# Fitting a nanobody to a bacterial PIN domain protein

The nanobody covered a patch of its target, a bacterial PIN domain protein, made of two helical stretches and the loops beside them. This surface mixed small and hydrophobic residues with a few charged side chains. All structures and binding changes described here were computed predictions, not measurements.

Target sequence: MILIDSCGWLEFLADGPLAEDFAPYFKKPEEILTPAIVIYEVTKKIWQEQGKEKALLIAAQMQQTKIVPLDINLALGAAEVAIRYGLPMADAIIYATGSAFGCRVVTSDQHFKDLPGVIYFAK

Starting nanobody: EVQLVESGGGLVQAGGSLRLSCAASGSISDALSMGWYRQAPGKQRVVVASIFEFGTPFYSNSVKGRFTISRDNAKNTVYLQMNSLKPEDTAVYYCWLLNEKGDIYWGQGTQVTVSS

Numbering is sequential along each chain rather than following an antibody scheme, and residues belong to the nanobody unless assigned to the target.

The second binding loop, CDR2, supplied much of the starting interface, with Phe52, Phe54 and Phe58 lying against the helices. Ser33 in CDR1 and Tyr37 in the framework hydrogen-bonded to the target's backbone, while Trp96 in CDR3 covered target residues Ala100, Phe101 and Gly102. Each mutant was made from, and compared with, the best sequence so far, called the working design.

## 1. F52Y

F52Y raised computed binding. In CDR2, Phe52 had rested against the target's Gly77, Glu80, Val81, Ala96, Ser99 and Ala100. Tyrosine kept this packing and added a hydrogen bond to the backbone of target Ala96. The small residues there probably left room for a hydroxyl to reach the main chain without displacing the ring. This mutant became the working design.

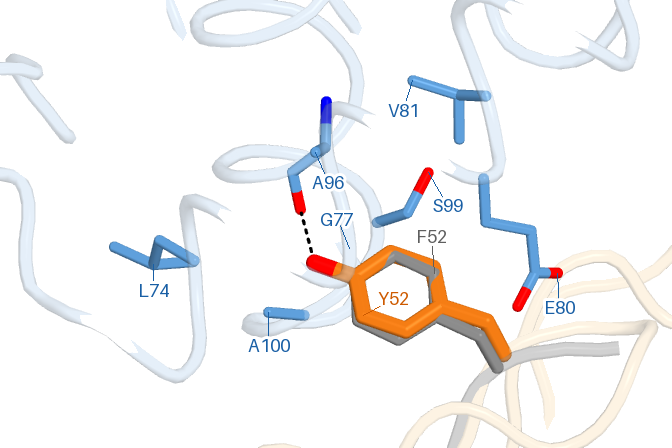
F52Y is shown with the old side chain in gray, the new one in orange, and target residues including Glu80, Ala96 and Ser99 in blue. Here and below, any dashes link polar atoms that lie close in one sampled model; the text follows the consensus of the predictions, so the two can differ.

## 2. F58Y

With F58Y, the modelled interaction stayed about the same. Either ring at this CDR2 position lay against the target's Asn73, Leu74, Ala100 and Phe101. Here the added hydroxyl found no hydrogen-bond partner, and Phe58 was kept.

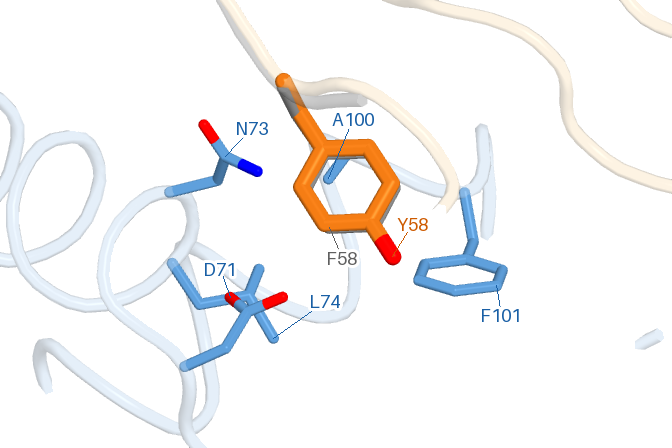
F58Y is shown beside target Asn73, Leu74, Ala100 and Phe101.

## 3. P57Y

P57Y was predicted to diminish binding sharply. Pro57 in CDR2 had only grazed target Asn73, yet the mutant could not be placed reliably on the target. So slight a contact did not explain the loss. Proline restricts the backbone and may have helped position its neighbors, Thr56 and Phe58.

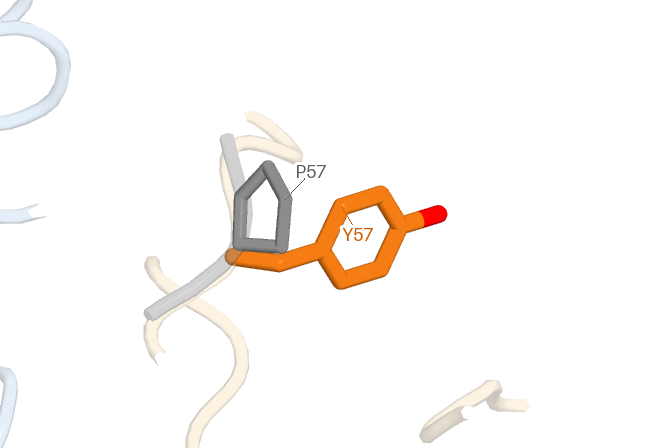
P57Y is shown with no target residue near enough to draw.

## 4. P57R

Computed binding went down with P57R. Arginine brushed target Asn73 just as proline had, so the contacts offered no explanation. A role for proline in shaping the loop remained plausible, and it stayed.

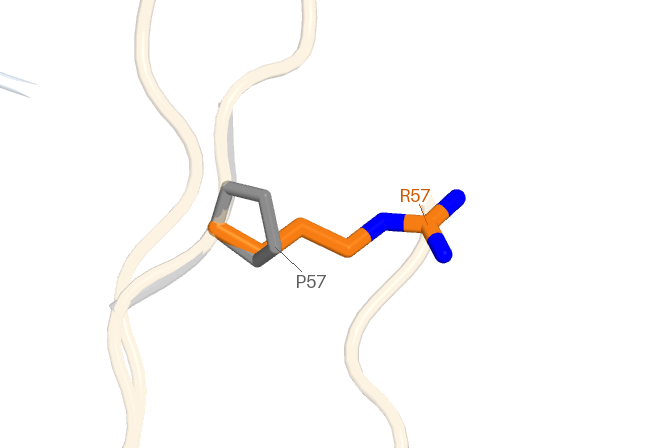
P57R appears without any target residue in drawing range.

## 5. S50Q

The modelled interaction became much weaker with S50Q. Ser50 in CDR2 had sat against target Ala100 and hydrogen-bonded to its backbone, whereas the mutant had no dependable binding geometry. A position so close to the target's main chain probably lacked space for the longer glutamine.

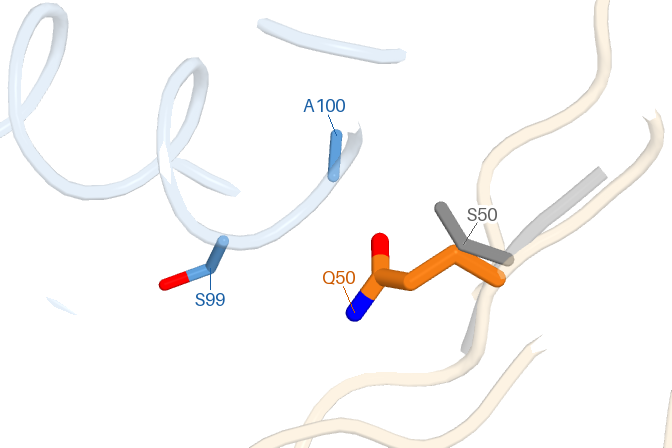
S50Q is shown next to target Ser99 and Ala100.

## 6. F54I

F54I was expected to hurt binding badly. Phe54 in CDR2 had leaned on the target's Glu80 and Arg84. Isoleucine kept the packing and backbone hydrogen bond with the glutamate but lost the arginine. Nearby, Tyr52 lost contact with target Val81, and Thr56 lost its backbone hydrogen bond to target Glu80. Isoleucine branches right beside the backbone, which may have both limited its reach and disturbed the loop.

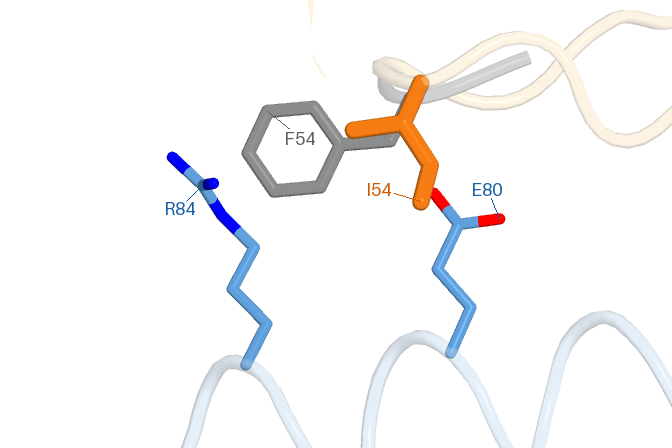
F54I is shown with target Glu80 and Arg84.

## 7. S33Y

S33Y lowered computed binding. Ser33 in CDR1 had touched target Ser99 and hydrogen-bonded to its backbone. Tyrosine preserved the contact but not the bond, and Trp96 came away from target Ala100. Although both side chains carry a hydroxyl, tyrosine presumably held it too far out to serve the same partner.

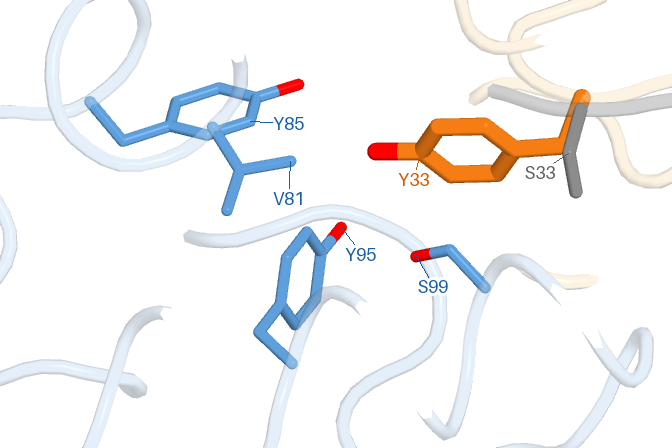
S33Y appears among target Val81, Tyr85, Tyr95 and Ser99.

## 8. Y59F

Y59F left predicted binding essentially unchanged. Tyr59 in CDR2 had made a backbone hydrogen bond to target Asn73, which phenylalanine only skimmed. Neither that bond nor the hydroxyl seemed to matter much, but with no gain, the working design kept tyrosine.

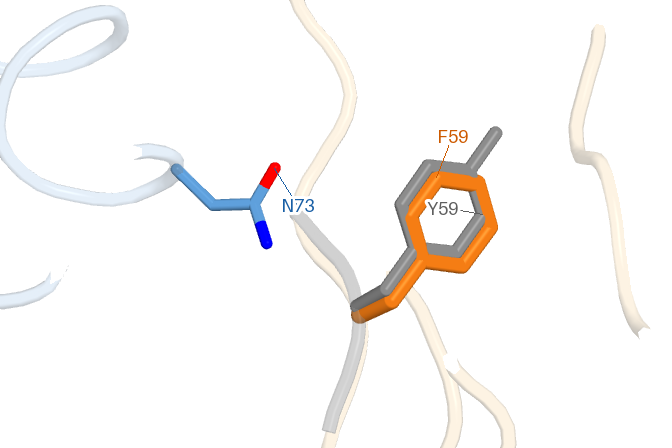
Y59F is shown beside target Asn73.

## 9. S33N+G55L+F58L+Y59F

Together, S33N+G55L+F58L+Y59F greatly weakened the modelled interaction. No trustworthy arrangement of the complex emerged. Previously, Ser33 had bonded to target Ser99, Gly55 had lain at the edge of target Glu80, and Phe58 had covered the patch around target Leu74 and Phe101. Y59F had been neutral alone, so suspicion fell on the other mutations, though this mutant could not separate them.

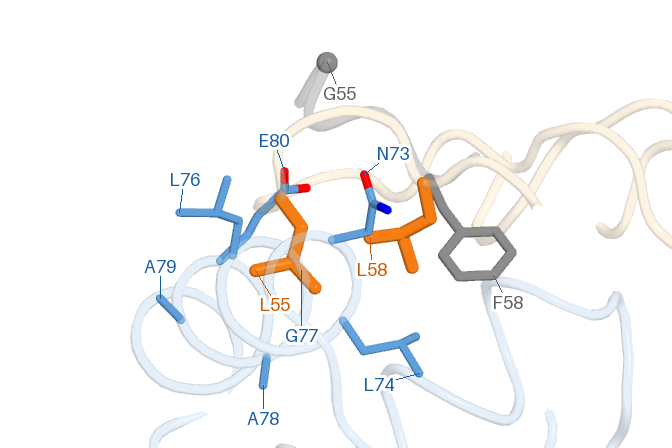
F58L and G55L are shown with the mutant laid onto the earlier design's pose, near target Asn73, Leu74, Leu76, Gly77 and Glu80.

## 10. S50R

Computed binding fell steeply with S50R. Where serine had hydrogen-bonded to the backbone of target Ala100, arginine left the nanobody without a credible placement. Neutral glutamine and charged arginine had now fared alike, suggesting that length was the shared problem.

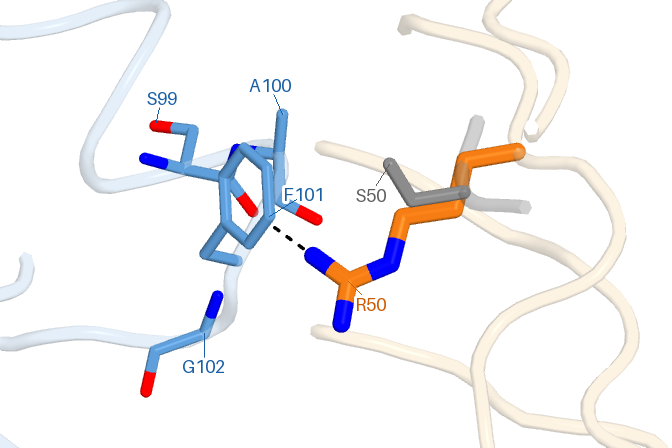
S50R is shown against target Ser99, Ala100, Phe101 and Gly102.

## 11. Y52H

Y52H was predicted to diminish binding severely. Tyrosine's broad packing across both helices and its hydrogen bond to target Ala96 gave way to a marginal contact with target Ser99. The salt bridge from Glu53 to target Arg84 also disappeared, as did the backbone hydrogen bond from Phe54 to target Glu80. The smaller, more polar ring apparently could not seat CDR2 as phenylalanine and tyrosine had.

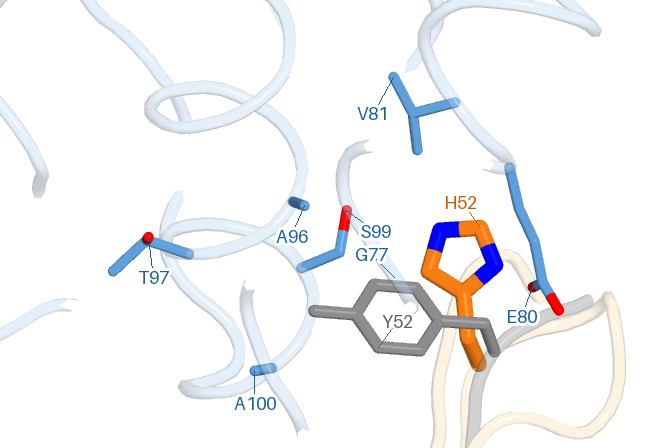
Y52H appears among target Gly77, Glu80, Val81, Ala96, Ser99 and Ala100.

## 12. L32V+S33F+Y52N+L98F

The combination L32V+S33F+Y52N+L98F made the modelled interaction far weaker. In the working design, Leu32 in CDR1 met target Pro116, Ser33 bonded to target Ser99, Tyr52 spanned the helices, and Leu98 in CDR3 met target Gly102. The mutant's position was too uncertain to assign new contacts. Earlier results made the changes at 33 and 52 plausible causes, but no mutation could be judged individually.

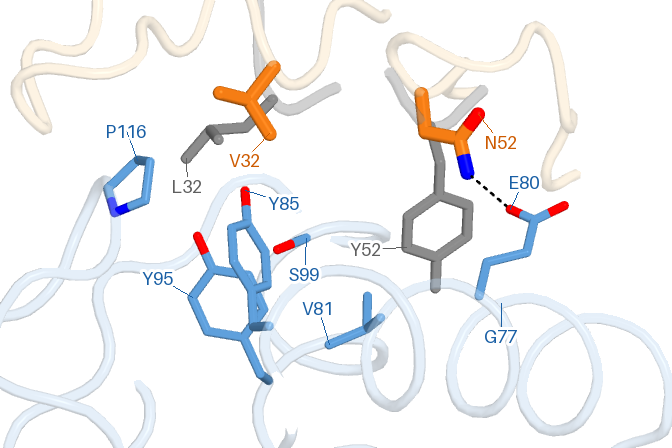
Y52N and L32V are shown with target residues including Glu80, Val81, Ser99 and Pro116.

## 13. P57E

P57E was expected to hurt binding. Glutamate retained the faint contact with target Asn73, again leaving the loss unexplained by contacts. Aromatic, positive and negative replacements had all fallen short, which pointed toward proline's backbone constraint.

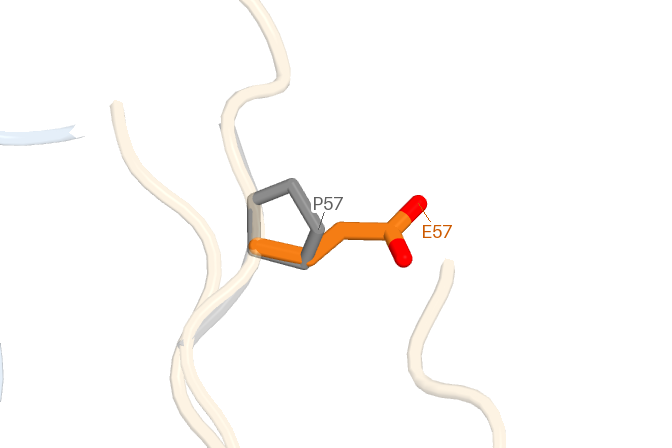
P57E is shown with no target residue close enough to include.

## 14. S33K

With S33K, computed binding dropped a long way. Serine's hydrogen bond to the backbone of target Ser99 had required a close approach, and the lysine mutant yielded no convincing complex. Like tyrosine, lysine was probably too long, and burying its charge may have added to the cost.

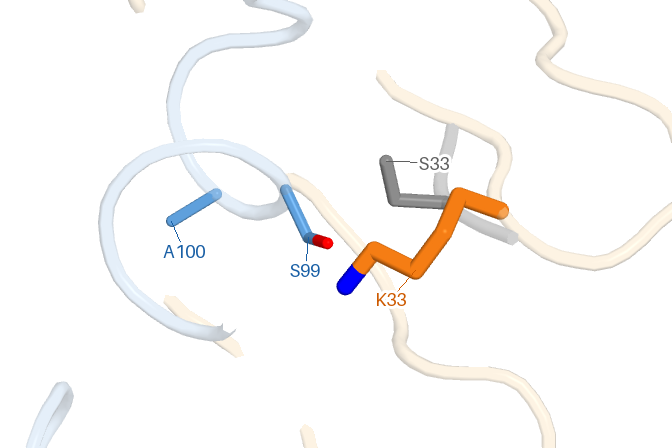
S33K is shown near target Ser99 and Ala100.

## 15. G55Y

G55Y weakened the modelled interaction drastically. Gly55 in CDR2 had scarcely reached target Glu80, and the mutant's binding geometry was uncertain, so contacts revealed little. Glycine allows backbone angles that other residues resist, and the loop may have needed that freedom to turn.

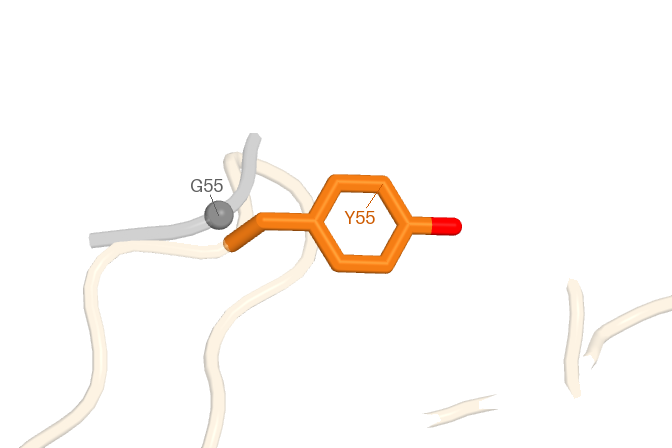
G55Y appears with no target residue near enough to be drawn.

## 16. L98F

L98F was predicted to boost binding. Leu98 in CDR3 had reached only target Gly102, while phenylalanine also met the target's Ser99, Cys103, Arg104 and Gly117. The broad, flat ring seemed to cover these loops better than leucine could. The same mutation had been present in mutant 12, where its companions evidently masked any benefit. It joined F52Y in the working design.

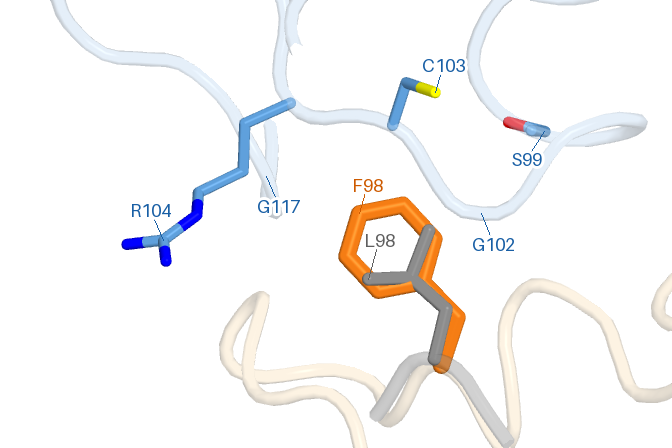
L98F is shown with target Ser99, Gly102, Cys103, Arg104 and Gly117.

## 17. F58L

F58L sent computed binding sharply down. Phe58 had spread across the target's Asn73, Leu74, Ala100 and Phe101, but with leucine the nanobody had no reliable placement. Because tyrosine had been tolerated, this patch appeared to need an aromatic ring, with hydrophobicity alone being insufficient. F58L may therefore have contributed to the loss in mutant 9.

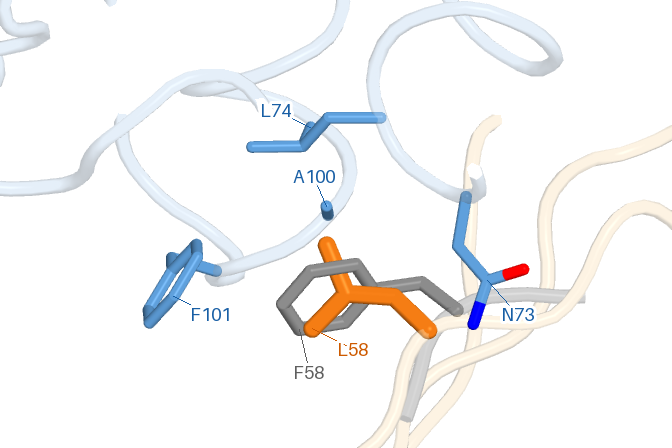
F58L appears beside target Asn73, Leu74, Ala100 and Phe101.

## 18. M34V+F54L+E100R+I104N

The modelled interaction grew stronger with M34V+F54L+E100R+I104N, and the whole set was carried forward. In CDR3, Glu100 had only grazed target Pro116. Arg100 rested against it and formed a hydrogen bond between its own backbone and that of target Gly117, although it also brought a positive charge near target Arg84. Asn104 turned isoleucine's slight contact with target Gly102 into closer packing and a hydrogen bond to that residue's backbone.

In CDR2, Leu54 preserved phenylalanine's contacts with target Glu80 and Arg84. Leucine branches farther from the backbone than isoleucine, which may explain the contrast with mutant 6. Position 34 in CDR1 made no consistent target contact as either methionine or valine.

Other contacts shifted too. Glu53 gained packing against target Arg84 and a hydrogen bond to target Tyr85, and Gly55 gained a backbone hydrogen bond to target Glu80. Tyr37 lost its packing against target Phe101, and Ser50 lost both its bond and its packing with target Ala100. The gain could not be credited to any single mutation.

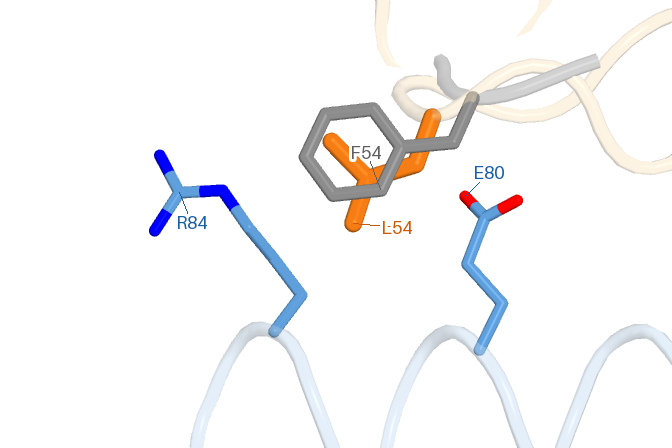
F54L is shown next to target Glu80 and Arg84.

## The final design

Mutant 18 was the best design overall, carrying M34V+F52Y+F54L+L98F+E100R+I104N. Its predicted binding was far stronger than that of the starting nanobody, and its interface was modelled with confidence.

Final sequence: EVQLVESGGGLVQAGGSLRLSCAASGSISDALSVGWYRQAPGKQRVVVASIYELGTPFYSNSVKGRFTISRDNAKNTVYLQMNSLKPEDTAVYYCWLFNRKGDNYWGQGTQVTVSS

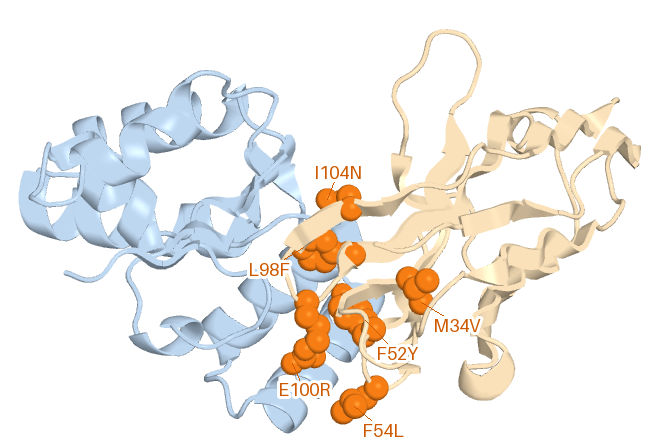
The whole final complex is shown with the target in pale blue, the nanobody in pale orange, and side chains that differ from the start as orange spheres.

## What this target wants from a binder

The predictions favored aromatic rings at positions 52, 58 and 98. Tyrosine suited position 52, where it spanned the helices and bonded to the backbone of target Ala96. Phenylalanine or tyrosine suited position 58, against target Leu74 and Phe101, and phenylalanine at 98 extended coverage around target Gly102.

Around those rings, the favored design engaged target Glu80 and Arg84 through residues 53 to 56, with phenylalanine or leucine at 54 reaching the arginine. Arg100 and Asn104 added hydrogen bonds to the backbone of the target's loops, although they, Leu54 and Val34 were supported only as a group. Serine was preferred at 33 and 50, probably for its small size, and Gly55 and Pro57 probably for loop shape.

The predictions argued against long or bulky side chains at 33 and 50, histidine at 52, isoleucine at 54, tyrosine at 55, leucine at 58, and every replacement tried for Pro57.